# Tuning a minibinder against a HicA family toxin

The target was a type II toxin-antitoxin system HicA family toxin from an unclassified Acidovorax.

Target sequence: MKHCRLAFKQLKEELPELQITRLRQKKHLVYELRLGDVVRHLAVSVSPKNYDHATIRVVREAKQLLGITK

Starting binder: SRARIALTVDLIDLAASSILDDIPEDADEDGDAEDYADVLEIHVGNITSVASARVARRIRRLARKVLRAKRIRRFKRRLRRFAREARRVVLSQ

In silico complex, binder last:
């Protein structure tokens, strides 16, 4: 999934200690996001409606889950 | 705390907007909601991990109403109601 690869590249650049582990794949991909003691689960659509914004959306949602402001 | 409440509300809003955004506009309204219900369970897990034990219990109860909707049309309607009601629970604590 190109939008996931690009999003996680950007997230790791911004949050070097972030650990990302894929948990499962069906219609949605589920990832574990670990930043220090904080663990959240991110669900990402395999077929986003708007591919032009899919990477930005994944980055934004991950940051929201982790309680990080832009 | 205010920060914990704000985060909990943000995660509730994220759950609703993320899932509704994933459902195609031309989706069969009688189509199966199962995959989206699975995603809601993920979001509820995140929300309840932040919320207090009492609030988490109430949120799970509200989420169960959404999860009982087997078809997309009812699932979407109940998901929107969930967002409003869960926010109210969090903000009233």
């Amino acid at each position: 999934m190109k939008h996931c690869r690009l999003a996680f590249k950007q997230l790791k650049e911004e949050l070097p200690e972030l650990q990302i582990t894929r948990l499962r794949q069906k219609k949605h991909l589920v990832y574990e996001l670990r930043l220090g003691d904080v663990v959240r689960h991110l669900a990402v659509s395999v077929s986003p409606k708007n591919y032009d914004h899919a990477t930005i959306r994944v980055v934004r949602e991950a940051k929201q889950l982790l309680g990080i402001t832009k | 705390s205010r920060a914990r409440i704000a985060l909990t509300v943000d995660l509730i809003d994220l759950a609703a907007s993320s899932i509704l955004d994933d459902i195609p506009e031309d989706a069969d309204e009688d189509g199966d909601a199962e995959d989206y219900a699975d995603v809601l369970e993920i979001h509820v897990g995140n929300i309840t991990s932040v919320a207090s034990a009492r609030v988490a219990r109430r949120i799970r109860r509200l989420a169960r109403k959404v999860l009982r909707a087997k078809r997309i049309r009812r699932f979407k309607r109940r998901l929107r109601r969930f967002a409003r009601e869960a926010r109210r629970v969090v903000l009233s604590q």

All structures and binding outcomes here were computed, not measured.

## Design 1: D13N + D21E + E34S + I42V

On the binder, Asp13 and Glu34 had no steady contacts, Asp21 in helix 1 made a backbone hydrogen bond to target Lys49, and Ile42 in helix 2 packed against target Val30 and His41.

The predicted effect on binding was favorable, making this the current lead. Glu21 formed a salt bridge with target Arg57, Val42 met target His41 and Ala43, Ser34 grazed target Lys27, and Asn13 stayed free. Glutamate's longer reach may have helped, though no mutation was isolated.

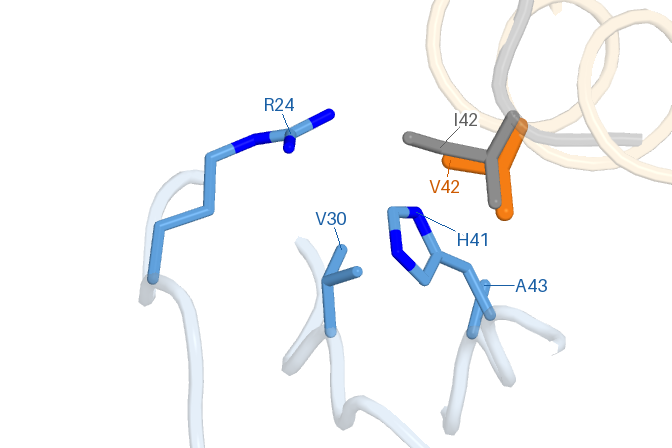
I42V, with the old side chain gray, the new one orange, and target Arg24, Val30, His41 and Ala43 blue. These views use one predicted model apiece and draw its polar contacts as dashes; a bond that most other predictions lack is treated as absent in the text.

## Design 2: L14V + V42H + N46Q

Binder Leu14 lay against the target helix at Glu61, Gln64 and Leu65, and Val42 against target His41 and Ala43. Asn46 hydrogen-bonded to the backbone of that histidine, on a strand, and touched target Arg40 and Leu65.

These mutations greatly weakened predicted binding, leaving no reliable complex. Glutamine's extra methylene may have misplaced the amide that bonded to the strand.

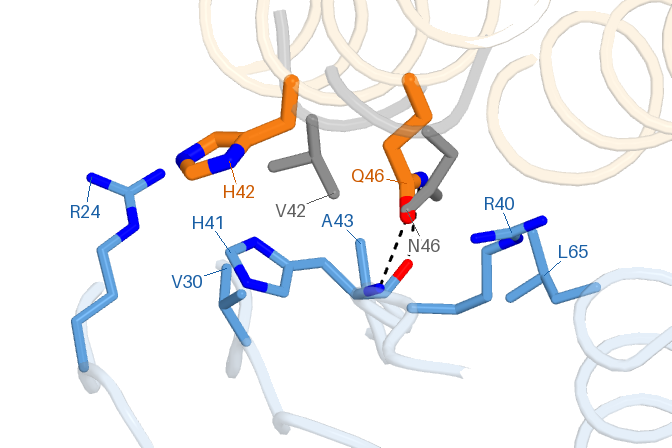
N46Q and V42H near target Val30, Arg40, His41 and Ala43.

## Design 3: L7Y + L11Y + D35S + N46Y

In binder helix 1, Leu7 brushed target Arg40, Gln64 and Gly67, and Leu11 rested on target Leu65. In helix 2, Asp35 paired with target Lys27, and Asn46 held the target strand.

Together, the mutations appeared to disfavor binding strongly, with no dependable pose predicted. The tyrosines may have crowded the area around target Arg40 and Leu65.

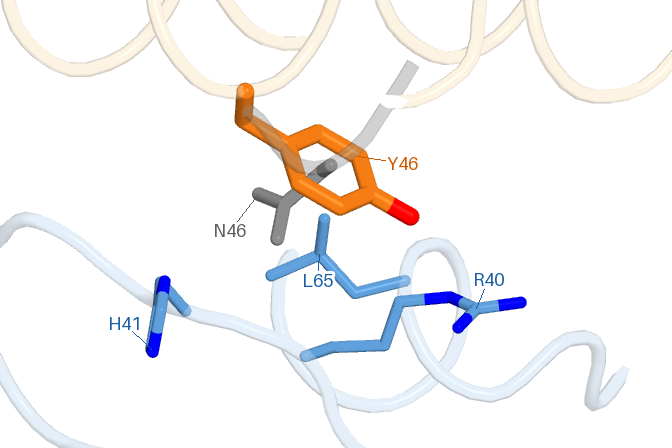
N46Y beside target Arg40, His41 and Leu65.

## Design 4: L7A + L14V + E21Y

Binder Leu7 was peripheral, Leu14 covered the target helix, and Glu21 paired with target Arg57.

Against the current lead, this design likely tied on predicted binding and was not kept. Ala7 lost contact, Val14 retained target Gln64 and Leu65, and Tyr21 packed on Arg57 without a salt bridge. Binder Ser18 lost its bonds to Arg57, while Leu11 gained target Arg40. Helix 1 seemed to tolerate some rearrangement.

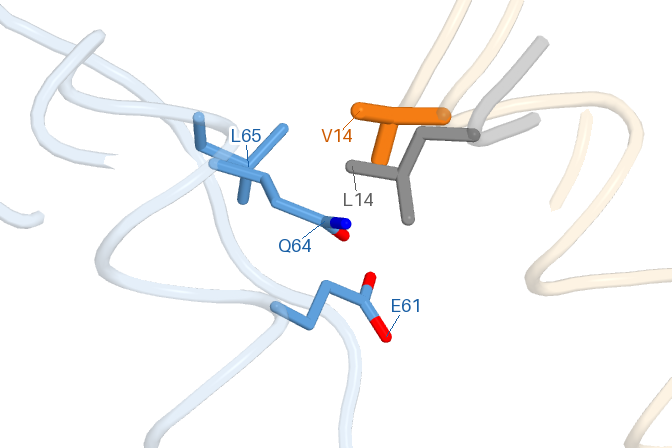
L14V facing target Glu61, Gln64 and Leu65.

## Design 5: S34W + D35Q + S49Y

Binder Ser34 skimmed target Lys27, Asp35 formed a salt bridge with it, and Ser49 skimmed target Arg40.

The computed effect on binding was highly unfavorable, and the binder found no convincing placement. Bulky rings at the interface edges, or the lost charge pair, could have been responsible.

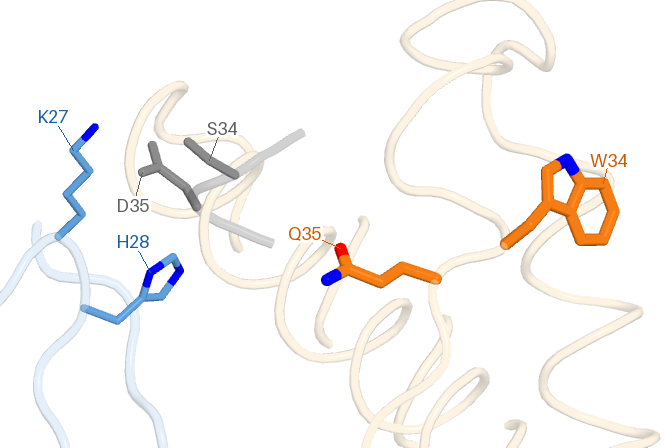
D35Q and S34W, overlaid on the lead's pose, near target Lys27 and His28.

## Design 6: L14Y + V42I + N46F + S49D

Binder Leu14 contacted the target helix, while Val42, Asn46 and, lightly, Ser49 lined the target strand from Arg40 to Ala43.

The mutations sharply weakened predicted binding, and no trustworthy complex emerged. Isoleucine had fitted position 42 in the starting binder, so suspicion fell more on the others, especially phenylalanine, whose ring cannot replace asparagine's hydrogen bond.

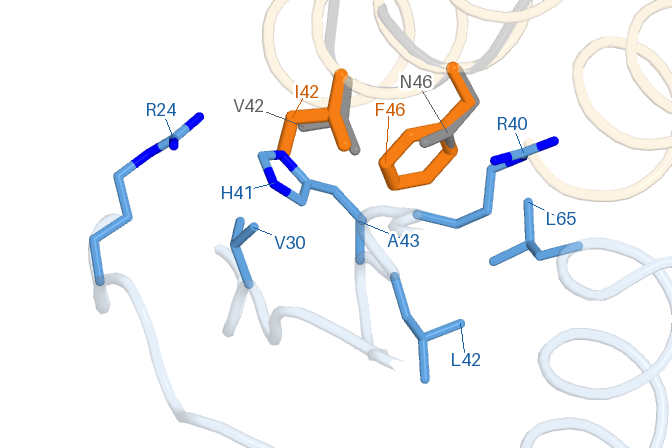
N46F and V42I, overlaid on the lead's pose, near target Arg40, His41 and Ala43.

## Design 7: P24D + D35Y + N46M

Binder Pro24, in a loop, touched target Lys49. Asp35 paired with target Lys27, and Asn46 bonded to the backbone of target His41.

As a group, the mutations appeared to disfavor binding heavily, and the predicted pose was unreliable. Losing the amide at 46 was again a plausible cause, although removing proline could also have loosened the loop.

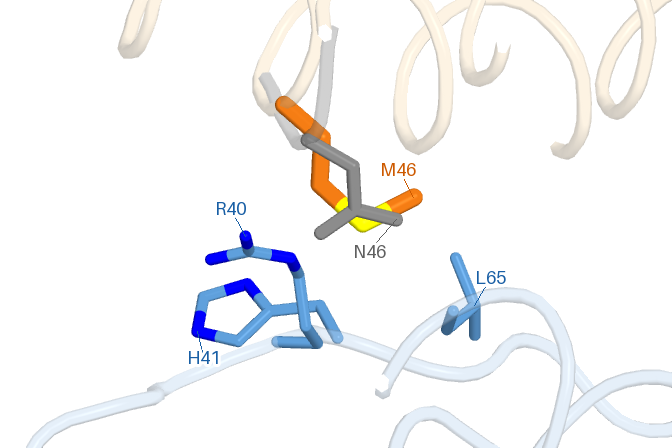
N46M beside target Arg40, His41 and Leu65.

## Design 8: L7N + S18G + D35N + V39I

Binder Leu7 made only glancing contacts, Ser18 hydrogen-bonded to target Arg57 and Glu61, Asp35 paired with target Lys27, and Val39 touched target His28 and Ala43.

In prediction, this design roughly tied with the current lead, which stayed. Asn7 lost contact, Gly18 only grazed Arg57, and Asn35 and Ile39 both rested on His28. A new salt bridge from binder Glu21 to target Arg60 may have offset the losses.

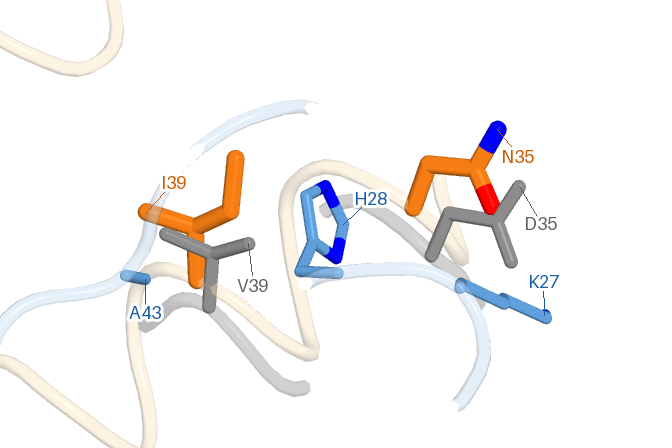
D35N and V39I near target Lys27, His28 and Ala43.

## Design 9: L14V + D35E + D38P

Binder Leu14 sat on the target helix, Asp35 paired with target Lys27, and Asp38 brushed target Lys26.

The predicted effect on binding was very unfavorable. Val14 behaved as in design 4, Glu35 touched Lys27 without a salt bridge, and Pro38 made no steady contact. Since L14V had been tolerated there, proline was a likelier culprit, as it lacks the backbone NH that helix 2 would need.

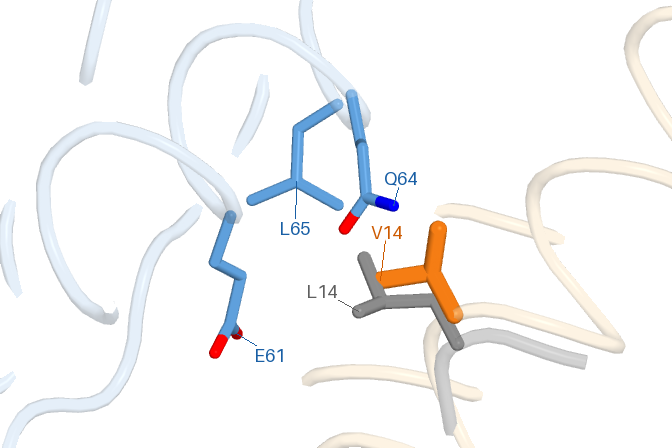
L14V beside target Glu61, Gln64 and Leu65.

## Design 10: L11I + D22N + S34D + S49K

Binder Leu11 touched target Leu65, Asp22 formed a salt bridge with target Arg57, and Ser34 and Ser49 were marginal.

The mutations weakened modelled binding substantially. Ile11 kept Leu65, Asp34 made no contact, and Lys49 bonded to the backbone of target Val39. Neutral Asn22 left Arg57, as did binder Ser18, suggesting that the acid had helped anchor helix 1.

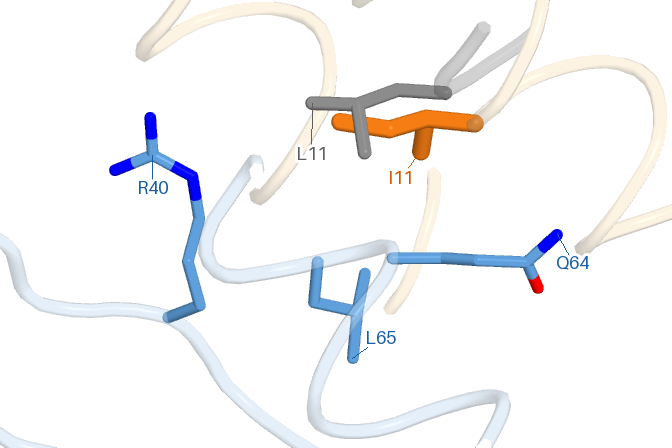
L11I near target Arg40, Gln64 and Leu65.

## Design 11: L11Q + L14Y + S18G + D35S

Binder Leu11 and Leu14 covered target Leu65, Ser18 bonded to target Arg57 and Glu61, and Asp35 paired with target Lys27.

Collectively, the mutations appeared to disfavor binding severely, with no credible complex predicted. Design 8 had tolerated S18G, so disrupting the hydrophobic leucine patch was a more plausible explanation.

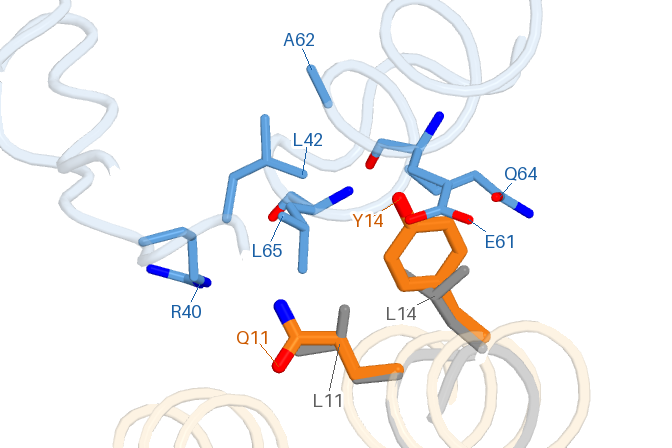
L14Y and L11Q, overlaid on the lead's pose, near target Glu61, Gln64 and Leu65.

## Design 12: D35Q + V39I + V42M + V50Q

Along binder helix 2, Asp35 paired with target Lys27, Val39 met target His28 and Ala43, Val42 met target His41 and Ala43, and Val50 grazed target Arg40.

Against the current lead, this design lost by a wide predicted margin. Gln35 touched Lys27 without the charge pair, Ile39 kept its partners, Met42 added target Leu42, and Gln50 packed on Arg40. These contacts did not explain so large a drop.

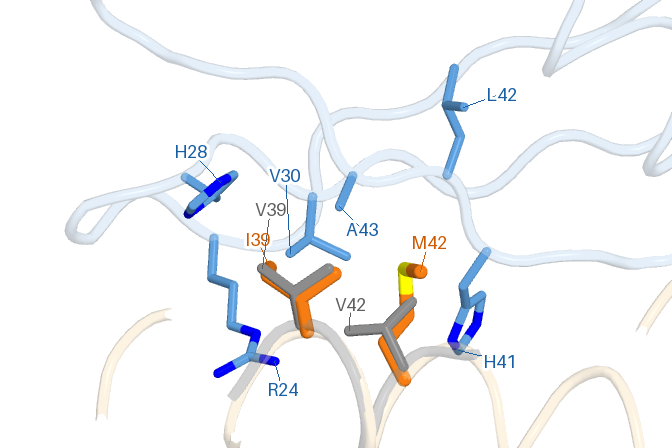
V42M and V39I near target His28, His41, Leu42 and Ala43.

## Design 13: I19T + D28N + D35Y

Binder Ile19, in helix 1, and Asp28, in a loop, had no steady contacts. Asp35 paired with target Lys27.

The predicted effect on binding was favorable, and this became the current lead. Thr19 and Asn28 stayed off the target. Tyr35 packed against the target's Lys27 and His28 loop and hydrogen-bonded to the Lys27 backbone. Binder Asp38 gained a salt bridge with target Arg24, and Glu21 switched its bridge from target Arg57 to Arg60.

Tyrosine's broad ring and polar tip probably suited this loop, although D35Y was never tested alone and had not rescued design 7.

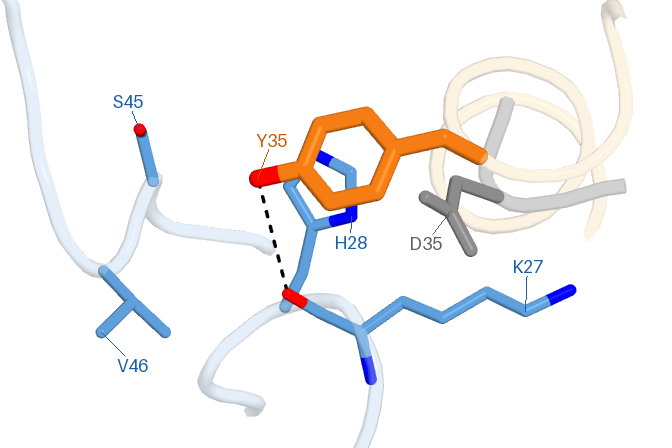
D35Y with target Lys27, His28, Ser45 and Val46.

## Design 14: S34E + Y35D + D38H + V42I

Binder Ser34 grazed the target loop and Tyr35 covered it. Asp38 paired with target Arg24 and hydrogen-bonded to target His28, while Val42 touched target Val30, His41 and Ala43.

These mutations greatly weakened predicted binding. Glu34 lost contact, Asp35 touched target Lys27 and bonded to His28, His38 merely packed on Arg24, and Ile42 lost Ala43. Removing both the ring and the bonds from position 38 probably loosened the hold on the loop.

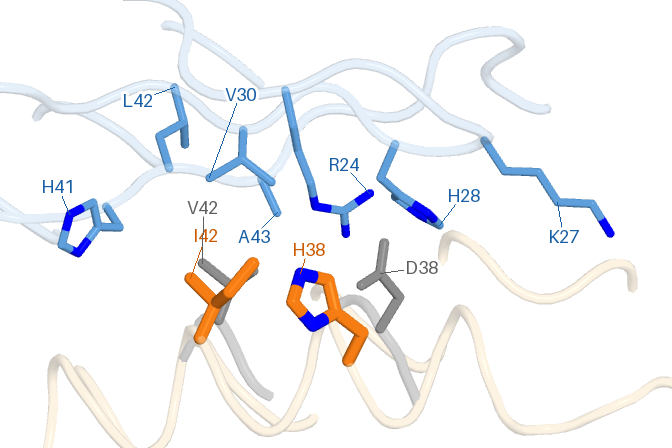
V42I and D38H near target Arg24, His28, Val30 and His41.

## Design 15: L11F + S18A + D38W + N46H

Binder Leu11 touched target Leu65, Ser18 bonded to target Arg57 and Glu61, Asp38 engaged target Arg24 and His28, and Asn46 held the target strand.

Combined, the mutations appeared to disfavor binding strongly, and no reliable pose was predicted. Rings at 38 and 46 probably could not reproduce the bonds of the compact polar side chains.

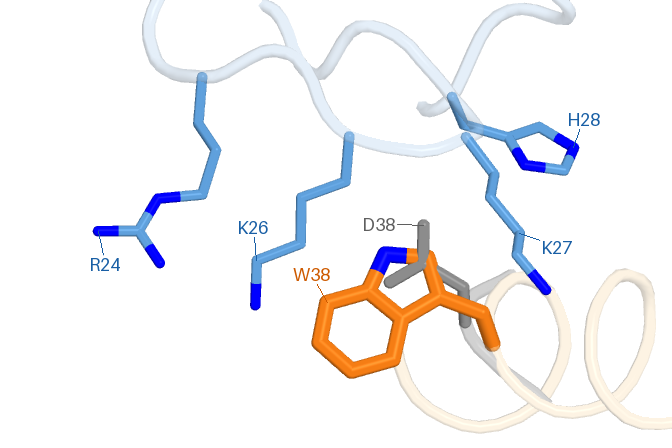
D38W near target Arg24, Lys26, Lys27 and His28.

## Design 16: L11Y + E21G + S34R

Binder Leu11 rested on target Leu65, and Ser34 brushed target Lys27. Glu21 touched target Arg57 and paired with target Arg60, though it lay near like-charged target Glu61.

This design likely lost to the current lead on predicted binding. Tyr11 added hydrogen bonds to target Arg40 and the Leu65 backbone, and Arg34 remained marginal. Gly21 made only a backbone bond to Arg57, and binder Asp22 lost its salt bridge there. Losing both charge pairs may have outweighed tyrosine's gains.

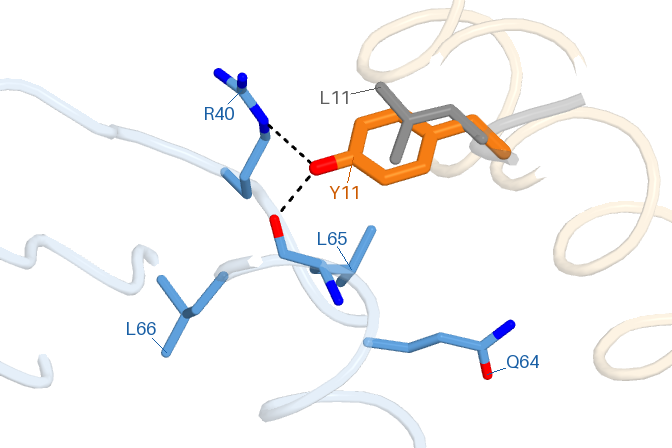
L11Y near target Arg40, Gln64, Leu65 and Leu66.

## Design 17: L11A + Y35S + D38P

Binder Leu11 contacted target Leu65, while Tyr35 and Asp38 held the target's Lys27 and His28 loop.

The computed effect on binding was severely unfavorable, with no convincing complex. Smaller side chains presumably gave up packing at both ends of the interface, and proline may have distorted helix 2.

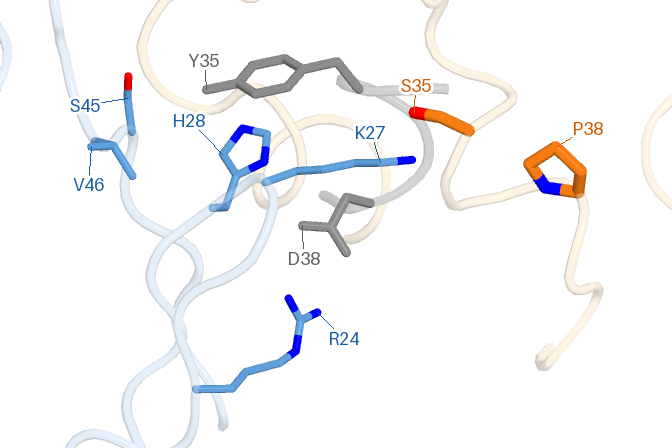
Y35S and D38P, overlaid on the lead's pose, near target Arg24, Lys27 and His28.

## Design 18: L14S + S34Y + D38L

Binder Leu14 packed against target Gln64 and Leu65, Ser34 skimmed target Lys27, and Asp38 engaged target Arg24 and His28.

The mutations weakened predicted binding drastically, leaving the pose uncertain. A polar side chain at a hydrophobic patch, and a hydrophobic one facing arginine, were both plausible mismatches.

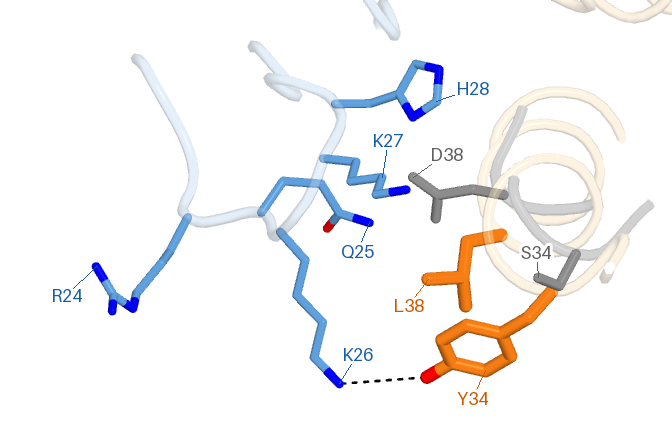
D38L and S34Y near target Arg24, Lys27 and His28.

## What this target wants from a binder

Design 13 was the best overall, with a confident modelled interface and far better predicted binding than the start. It carried D13N + I19T + D21E + D28N + E34S + D35Y + I42V.

Final binder: SRARIALTVDLINLAASSTLEDIPEDANEDGDASYYADVLEVHVGNITSVASARVARRIRRLARKVLRAKRIRRFKRRLRRFAREARRVVLSQ

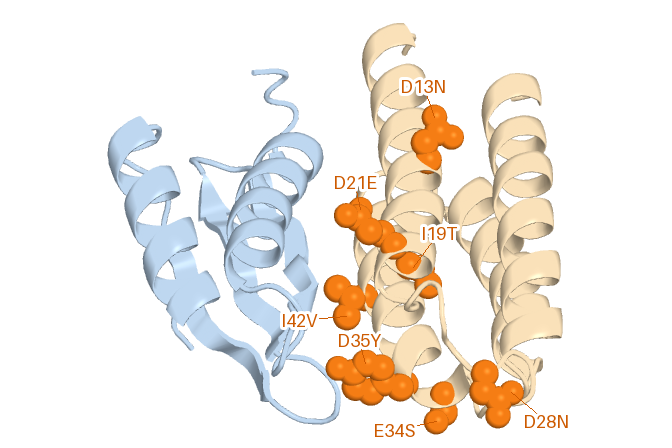
The final complex, with the target pale blue, the binder pale orange, and side chains that differ from the start as orange spheres.

On binder helix 1, the predictions favored leucines at 11 and 14 against target Leu65, and acids at 21 and 22 facing target Arg60 and Arg57. Ser18 added hydrogen bonds but seemed replaceable.

On helix 2, they favored Tyr35 against the target's Lys27 and His28 loop, Asp38 bonding to target Arg24 and His28, compact valines at 39 and 42, and Asn46 bonding to the target's His41 backbone.

Every design that replaced Asp38 or Asn46 fared far worse in prediction, though always alongside other mutations. The predictions also argued against proline within helix 2, removing the charge at 22, and aromatic rings at 14 or 34.